# Varying a minibinder against damage-inducible protein DinB

The target was damage-inducible protein DinB from Alphaproteobacteria.

Target sequence: MLETFALLADYNAWANGRLYEAVAALSEADYRADHGAFFRSLEGTLNHLVVTDRVWLARFQGEQGPRDPLDAIVCPTFEALRAARAVEDARLIAFVAGLDADTIAATIRYRTLSTPMIIEQRLGDTIAHLFNHQTHHRGQAHALLTRITGEAPSLDLLVFQRLTGRGVRVEPVPA

Starting binder sequence: MSEREQVELLLVEVQVLIGKLGKDLEAFEKRYNELLAKFEEMKKEGMFTPEEIKALEAQFNIMKRYLKFRKSLQ

Modelled complex:
Amino acid sequence: MLETFALLADYNAWANGRLYEAVAALSEADYRADHGAFFRSLEGTLNHLVVTDRVWLARFQGEQGPRDPLDAIVCPTFEALRAARAVEDARLIAFVAGLDADTIAATIRYRTLSTPMIIEQRLGDTIAHLFNHQTHHRGQAHALLTRITGEAPSLDLLVFQRLTGRGVRVEPVPA
Amino acid sequence: MSEREQVELLLVEVQVLIGKLGKDLEAFEKRYNELLAKFEEMKKEGMFTPEEIKALEAQFNIMKRYLKFRKSLQ
Repeated sequence: MLETFALLADYNAWANGRLYEAVAALSEADYRADHGAFFRSLEGTLNHLVVTDRVWLARFQGEQGPRDPLDAIVCPTFEALRAARAVEDARLIAFVAGLDADTIAATIRYRTLSTPMIIEQRLGDTIAHLFNHQTHHRGQAHALLTRITGEAPSLDLLVFQRLTGRGVRVEPVPA
Repeated sequence: MSEREQVELLLVEVQVLIGKLGKDLEAFEKRYNELLAKFEEMKKEGMFTPEEIKALEAQFNIMKRYLKFRKSLQ
């Protein structure tokens, strides 16, 4: 479990770096354009991910997170958003590096944002949610990028694993 | 540029480079060495929090493992 979380945190930084490089090549108009996605645009989708990661990282540490609406635009420019994304990727990697078996098995306690409730949940299960949520909305952003430009870089976890040799042995095919 | 702005810039530069894994190995390694040297100099000057050092060291390890793995295939 710990090795898998470390892999997913590292992958998350790679996938974001790849996606944001492609988005950086877009015009501001294309970045902001409403294409009818769940969070409307690339801007909306990528801002949502920063908002939710900040909330979850606070919850993981027993803190009151930011209270921004889930659809808030918290970064007025793509450059500000890219800097915010880099900070959150680094924070997530550092957080995961500090985990051990006891902390993943422990329960965290947090308040929901919409209908106020107190939730108690295993930390490891909420970390799994964060990575799954990242992949879900990153897939929406990837689809928007493909719609806008006609192509988008692969964000497959397997591609990252093969690039970095994570759990992979590679041998040449004999001539 | 303030110290905090320099740290934020380095975090972005590292993210950009990590996103380029698998592209142009020679250019990647050159940029990796440049950013690593910058990180080590800034670390000696006490510019990072302990959390930032932990994160950046982990990120440089991602790239170091990539370079070692790619070279082992040659």

All structures were computed models, and the binding outcomes drawn from them were predictions, not measurements.

## The first and third helices

The first mutant carried L11I, and its complex was predicted to be less stable than that of the starting design. Leu11, in the binder's first helix, had lightly touched Ala86, Val87 and Ala90 of the target. The isoleucine mutant could not be placed reliably; branching close to the backbone may have suited this helical site poorly.

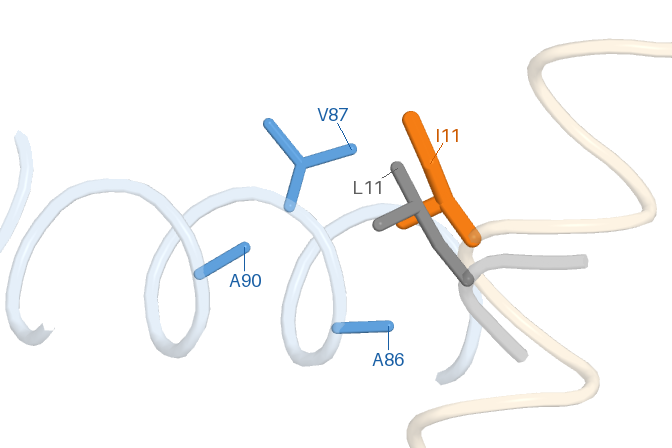
L11I beside target Ala86, Val87 and Ala90, with the old side chain gray, the new one orange and target residues blue. Only one of the repeated predictions is pictured each time, with dashes for its possible hydrogen bonds; some don't hold up in repeat predictions, and the text doesn't count them.

Modeling suggested that L11D greatly loosened binding relative to the start, which remained the running best. No dependable arrangement emerged, but a charged carboxylate would be costly to strip of water against the same nonpolar patch.

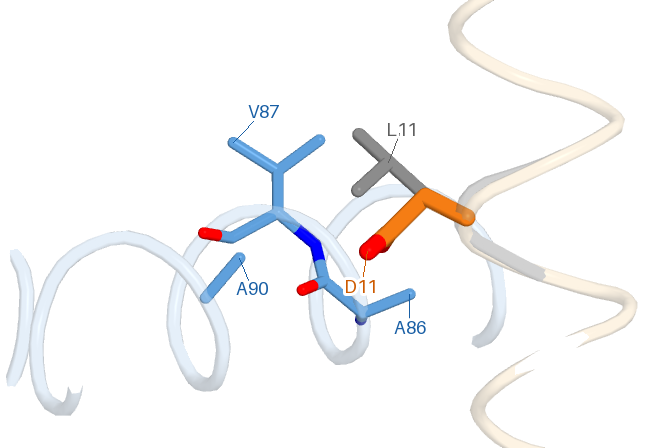
L11D laid onto the earlier pose, near target Ala86, Val87 and Ala90.

The double mutant V12F and I62R ranked far below the running best in the predictions. Binder Val12 had rested against target Arg82 and Ala83, and Ile62, in the third helix, against target Asp10 and Phe160. The new contacts were uncertain, and either added bulk or added charge could have been responsible.

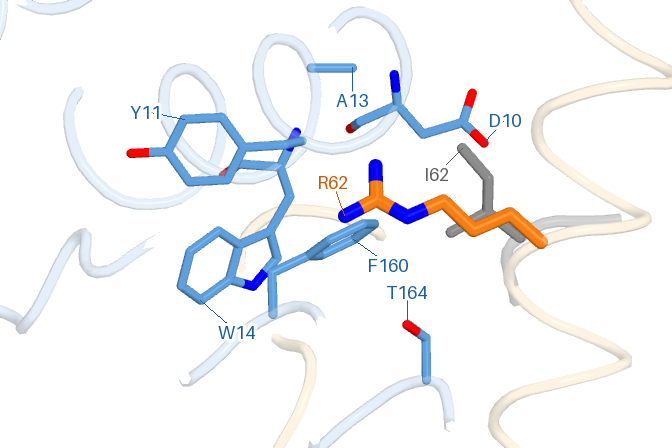
I62R laid onto the earlier pose, with target residues including Asp10, Trp14 and Phe160.

Introduced alone, I62L left the predicted affinity about the same. Leucine met target Asp10 and Phe160 just as isoleucine had, consistent with their similar size and hydrophobicity. The binder kept Ile62.

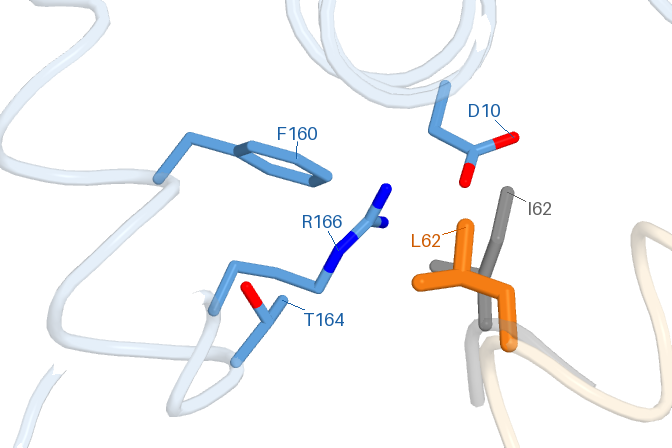
I62L beside target Asp10, Phe160, Thr164 and Arg166.

## The binder's loop and the surface around target Ala90

Relative to the running best, G22Y was predicted to strongly disfavor complex formation. Gly22, in the loop after the binder's first helix, had just grazed target Leu163. The mutant's position was unresolved; the loop may have needed glycine's backbone freedom or lacked room for a side chain.

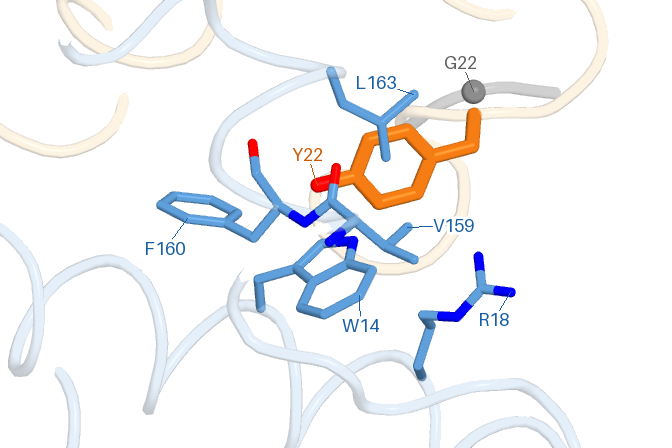
G22Y laid onto the earlier pose, near target Trp14, Arg18 and Leu163.

Following L11F and A55S, the modeled complex was far more stable, and this mutant became the running best. Phe11 lay firmly against target Ala86, Val87 and Ala90, which leucine had only brushed, while Ser55 in the third helix preserved the contact with Ala90. Elsewhere, binder Ile62 reached target Ile93, and binder Tyr66 reached target Thr164. A broad ring covering small nonpolar side chains offered a plausible explanation, although neither mutation was tested alone.

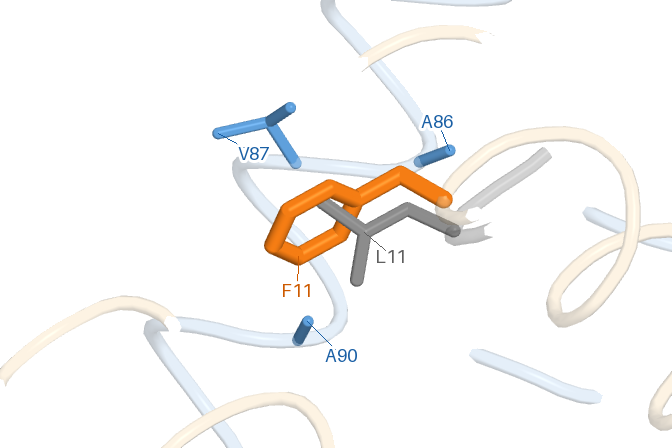
L11F beside target Ala86, Val87 and Ala90.

The model suggested that G22N with S55Q made binding much looser. The mutations replaced the loop glycine near target Leu163 and lengthened the side chain facing target Ala90. Both sites may have favored small residues, but no trustworthy placement was available to show this.

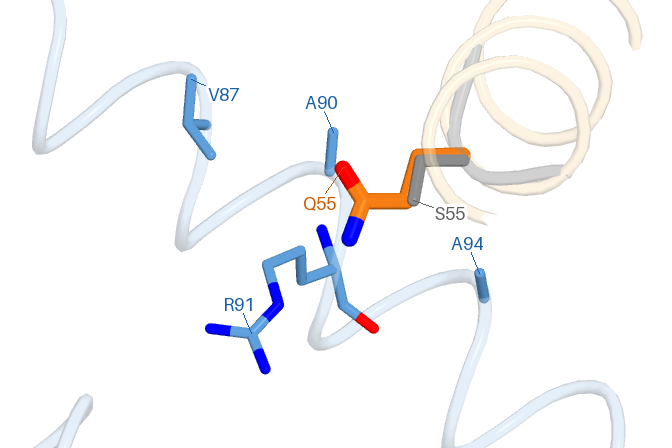
S55Q laid onto the earlier pose, near target Val87, Ala90, Arg91 and Ala94.

## Polar and nonpolar contacts along the helices

Combining V12T and Y66Q gave a far worse prediction than the running best. Binder Val12 had contacted target Arg82 and Ala83, and Tyr66 in the third helix had contacted target Thr164. The mutant's contacts could not be assigned. Both mutations removed nonpolar surface, which may have weakened packing.

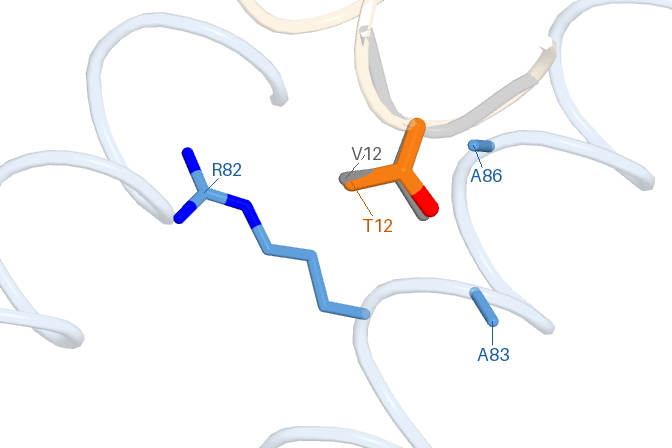
V12T laid onto the earlier pose, near target Arg82, Ala83 and Ala86.

Introduced together, V16H and K54F compromised the predicted affinity. In the first helix, Val16 had scarcely reached target Glu21 and Arg82, whereas His16 leaned on Glu21 and hydrogen-bonded to it. In the third, Phe54 kept lysine's contact with target Ala94 and added Ala97. Binder Gln15 and Ser55 also gained hydrogen bonds, to target Asp89 and the Ala90 backbone respectively. These gains did not explain the decline.

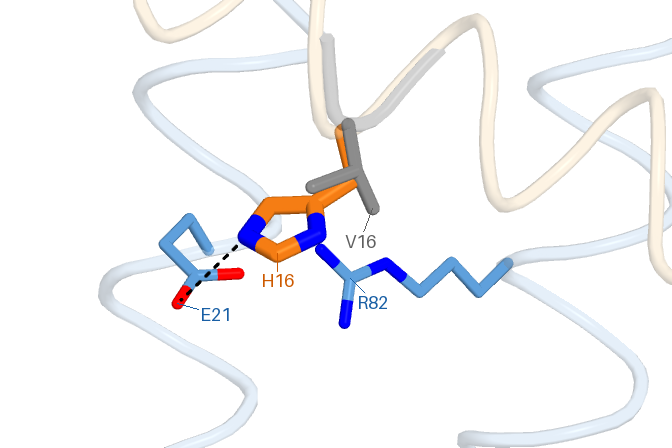
V16H beside target Glu21 and Arg82.

Compared with the running best, Q15I with S55E appeared in the model to disfavor association greatly. Gln15, in the first helix, had lain against target Gly17 and Ala86 and hydrogen-bonded to Arg82. Isoleucine could not make that bond, and glutamate would bring charge and bulk toward target Ala90. Either might have mattered, as the mutant had no reliable binding geometry.

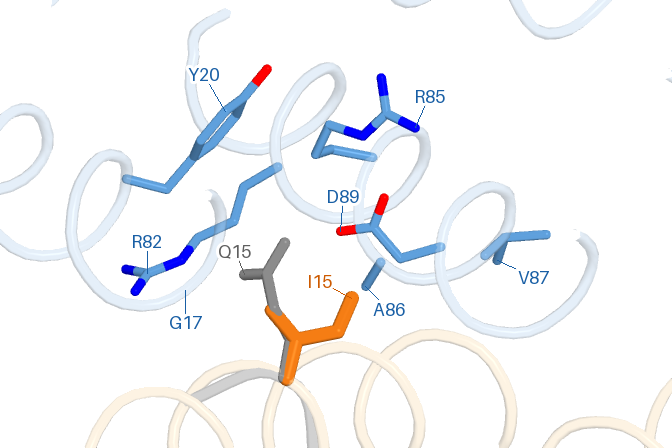
Q15I laid onto the earlier pose, with target residues including Gly17, Arg82 and Ala86.

Following I62F, the complex was predicted to be far more stable, and the mutation was carried forward. In the running best, Ile62 had met target Asp10 and Ile93; Phe62 met Asp10 and Phe160. Binder Glu51 and Ala58 gained contacts with target Arg91 and Ile93, respectively. Binder Gln15 left target Gly17 but gained a hydrogen bond to the Arg82 backbone, and binder Arg65 no longer sat near the like-charged target Arg166. Since leucine had earlier reached Phe160 without benefit, the larger aromatic surface probably made the difference.

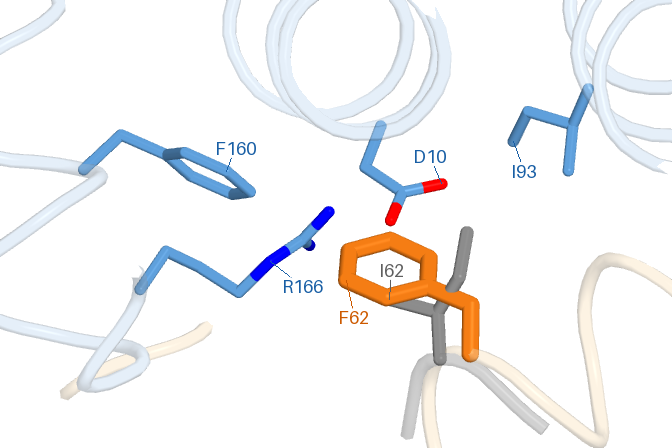
I62F beside target Asp10, Ile93, Phe160 and Arg166.

The modeled complex indicated that V12Y with V16D loosened binding greatly. Tyr12 hydrogen-bonded to target Arg82 but gave up valine's contact with Ala83. Asp16 formed a salt bridge with Arg82 while approaching the negative charge of target Glu21, which itself paired with binder Lys20. Binder Gln15 lost its hydrogen bonds to Arg82, engaging target Asp89 and Gly17 instead. The new polar contacts may have displaced better ones.

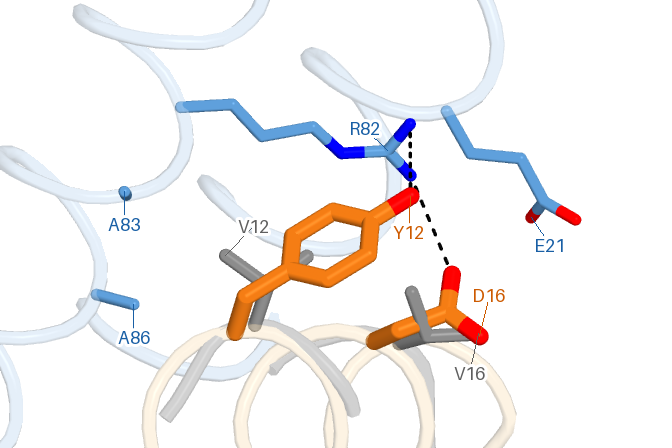
V12Y and V16D beside target Glu21, Arg82, Ala83 and Ala86.

Q59V was computed to be better than the running best and took its place. Like glutamine, valine at this third-helix position lay against target Ala90, and a compact nonpolar side chain perhaps matched that methyl group better. Binder Glu8 also gained contact with target Ala83, and binder Gln15 returned to target Gly17.

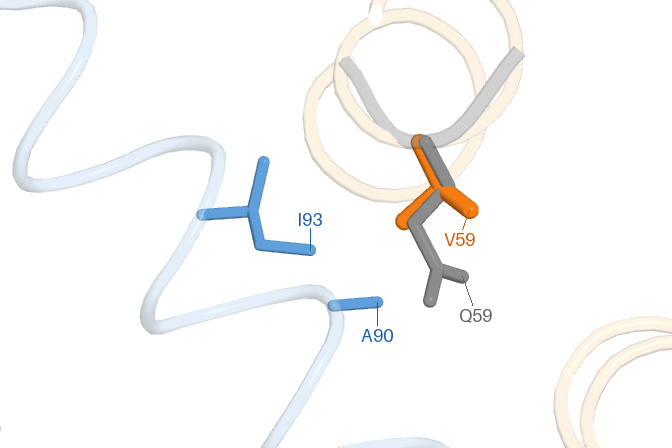
Q59V beside target Ala90 and Ile93.

## The edge of the first helix and the adjoining loop

With V16K, the expected affinity was essentially conserved. Lys16 made fuller contact with target Arg82 than valine had, but brought like charges together. The effects may have canceled, and Val16 was retained.

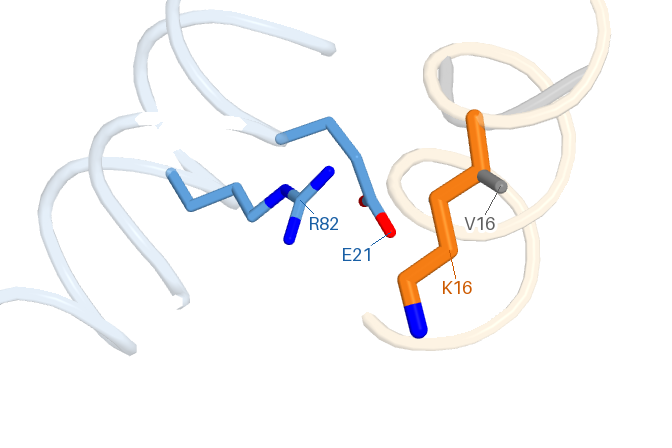
V16K beside target Glu21 and Arg82.

Relative to the running best, L21N was predicted to disfavor complex formation. Leu21 in the binder's loop had rested on target Trp14, whereas asparagine only skimmed Arg18 and Leu163. Binder Arg65 gained a salt bridge with target Asp10, binder Tyr66 and Phe69 reached Leu163, and a repulsion between binder Lys23 and Arg18 disappeared. Losing hydrophobic cover on the tryptophan apparently outweighed all of this.

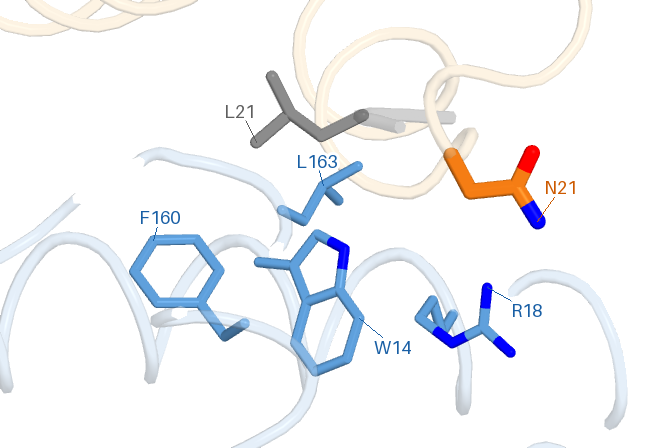
L21N beside target Trp14, Arg18, Phe160 and Leu163.

Following V16P and L21G, the computed complex was far less stable. Pro16, like valine, made only glancing contact with target Glu21 and Arg82, and Gly21 hardly reached target Trp14 and Leu163. A backbone hydrogen bond from binder Gly19 to target Arg18 and a salt bridge from binder Arg65 to target Asp10 did not compensate. Lost leucine packing, helix strain from proline, or both could have been the cause.

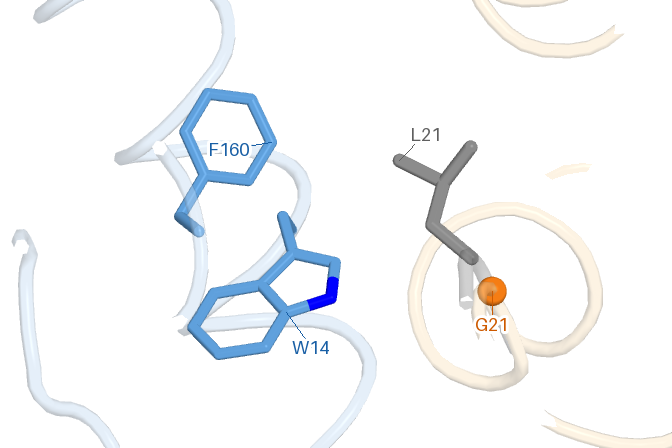
L21G beside target Trp14 and Phe160.

## The interface as a whole

The best design overall carried L11F, A55S, Q59V and I62F. It was predicted to bind far better than the start, with a confidently modeled interface.

Final binder sequence: MSEREQVELLFVEVQVLIGKLGKDLEAFEKRYNELLAKFEEMKKEGMFTPEEIKSLEAVFNFMKRYLKFRKSLQ

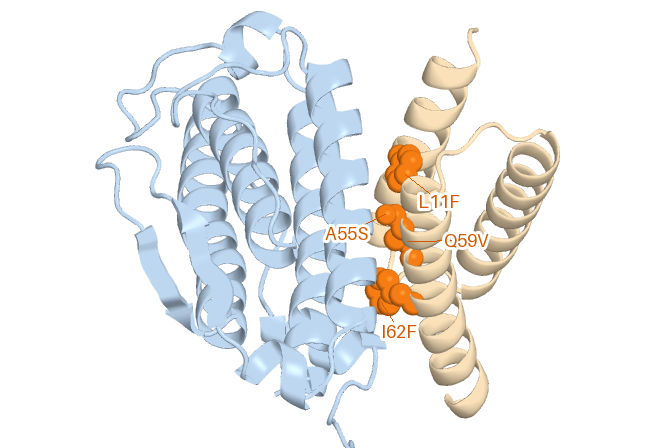
The final complex, with the target pale blue, the binder pale orange and side chains that differ from the start as orange spheres.

The predictions favored a binder with aromatic rings on both contacting helices: Phe62 against target Asp10 and Phe160, and Phe11 over target Ala86, Val87 and Ala90, the latter tested only alongside Ser55. They also favored compact, nonpolar Val59 beside target Ala90 and hydrophobic Leu21 on target Trp14. Double mutants suggested, less directly, keeping valine at binder position 12, a small residue at 55, tyrosine at 66, and Gln15 for hydrogen bonding to target Arg82.

The models disfavored aspartate or isoleucine at binder position 11, a bulky replacement for Gly22, and a polar replacement for Leu21. Binder position 16 tolerated lysine without benefit. Added hydrogen bonds and salt bridges did not by themselves ensure better predicted binding; what this target appeared to favor most was well-fitted nonpolar packing that left the hydrogen bonding of binder Gln15 intact.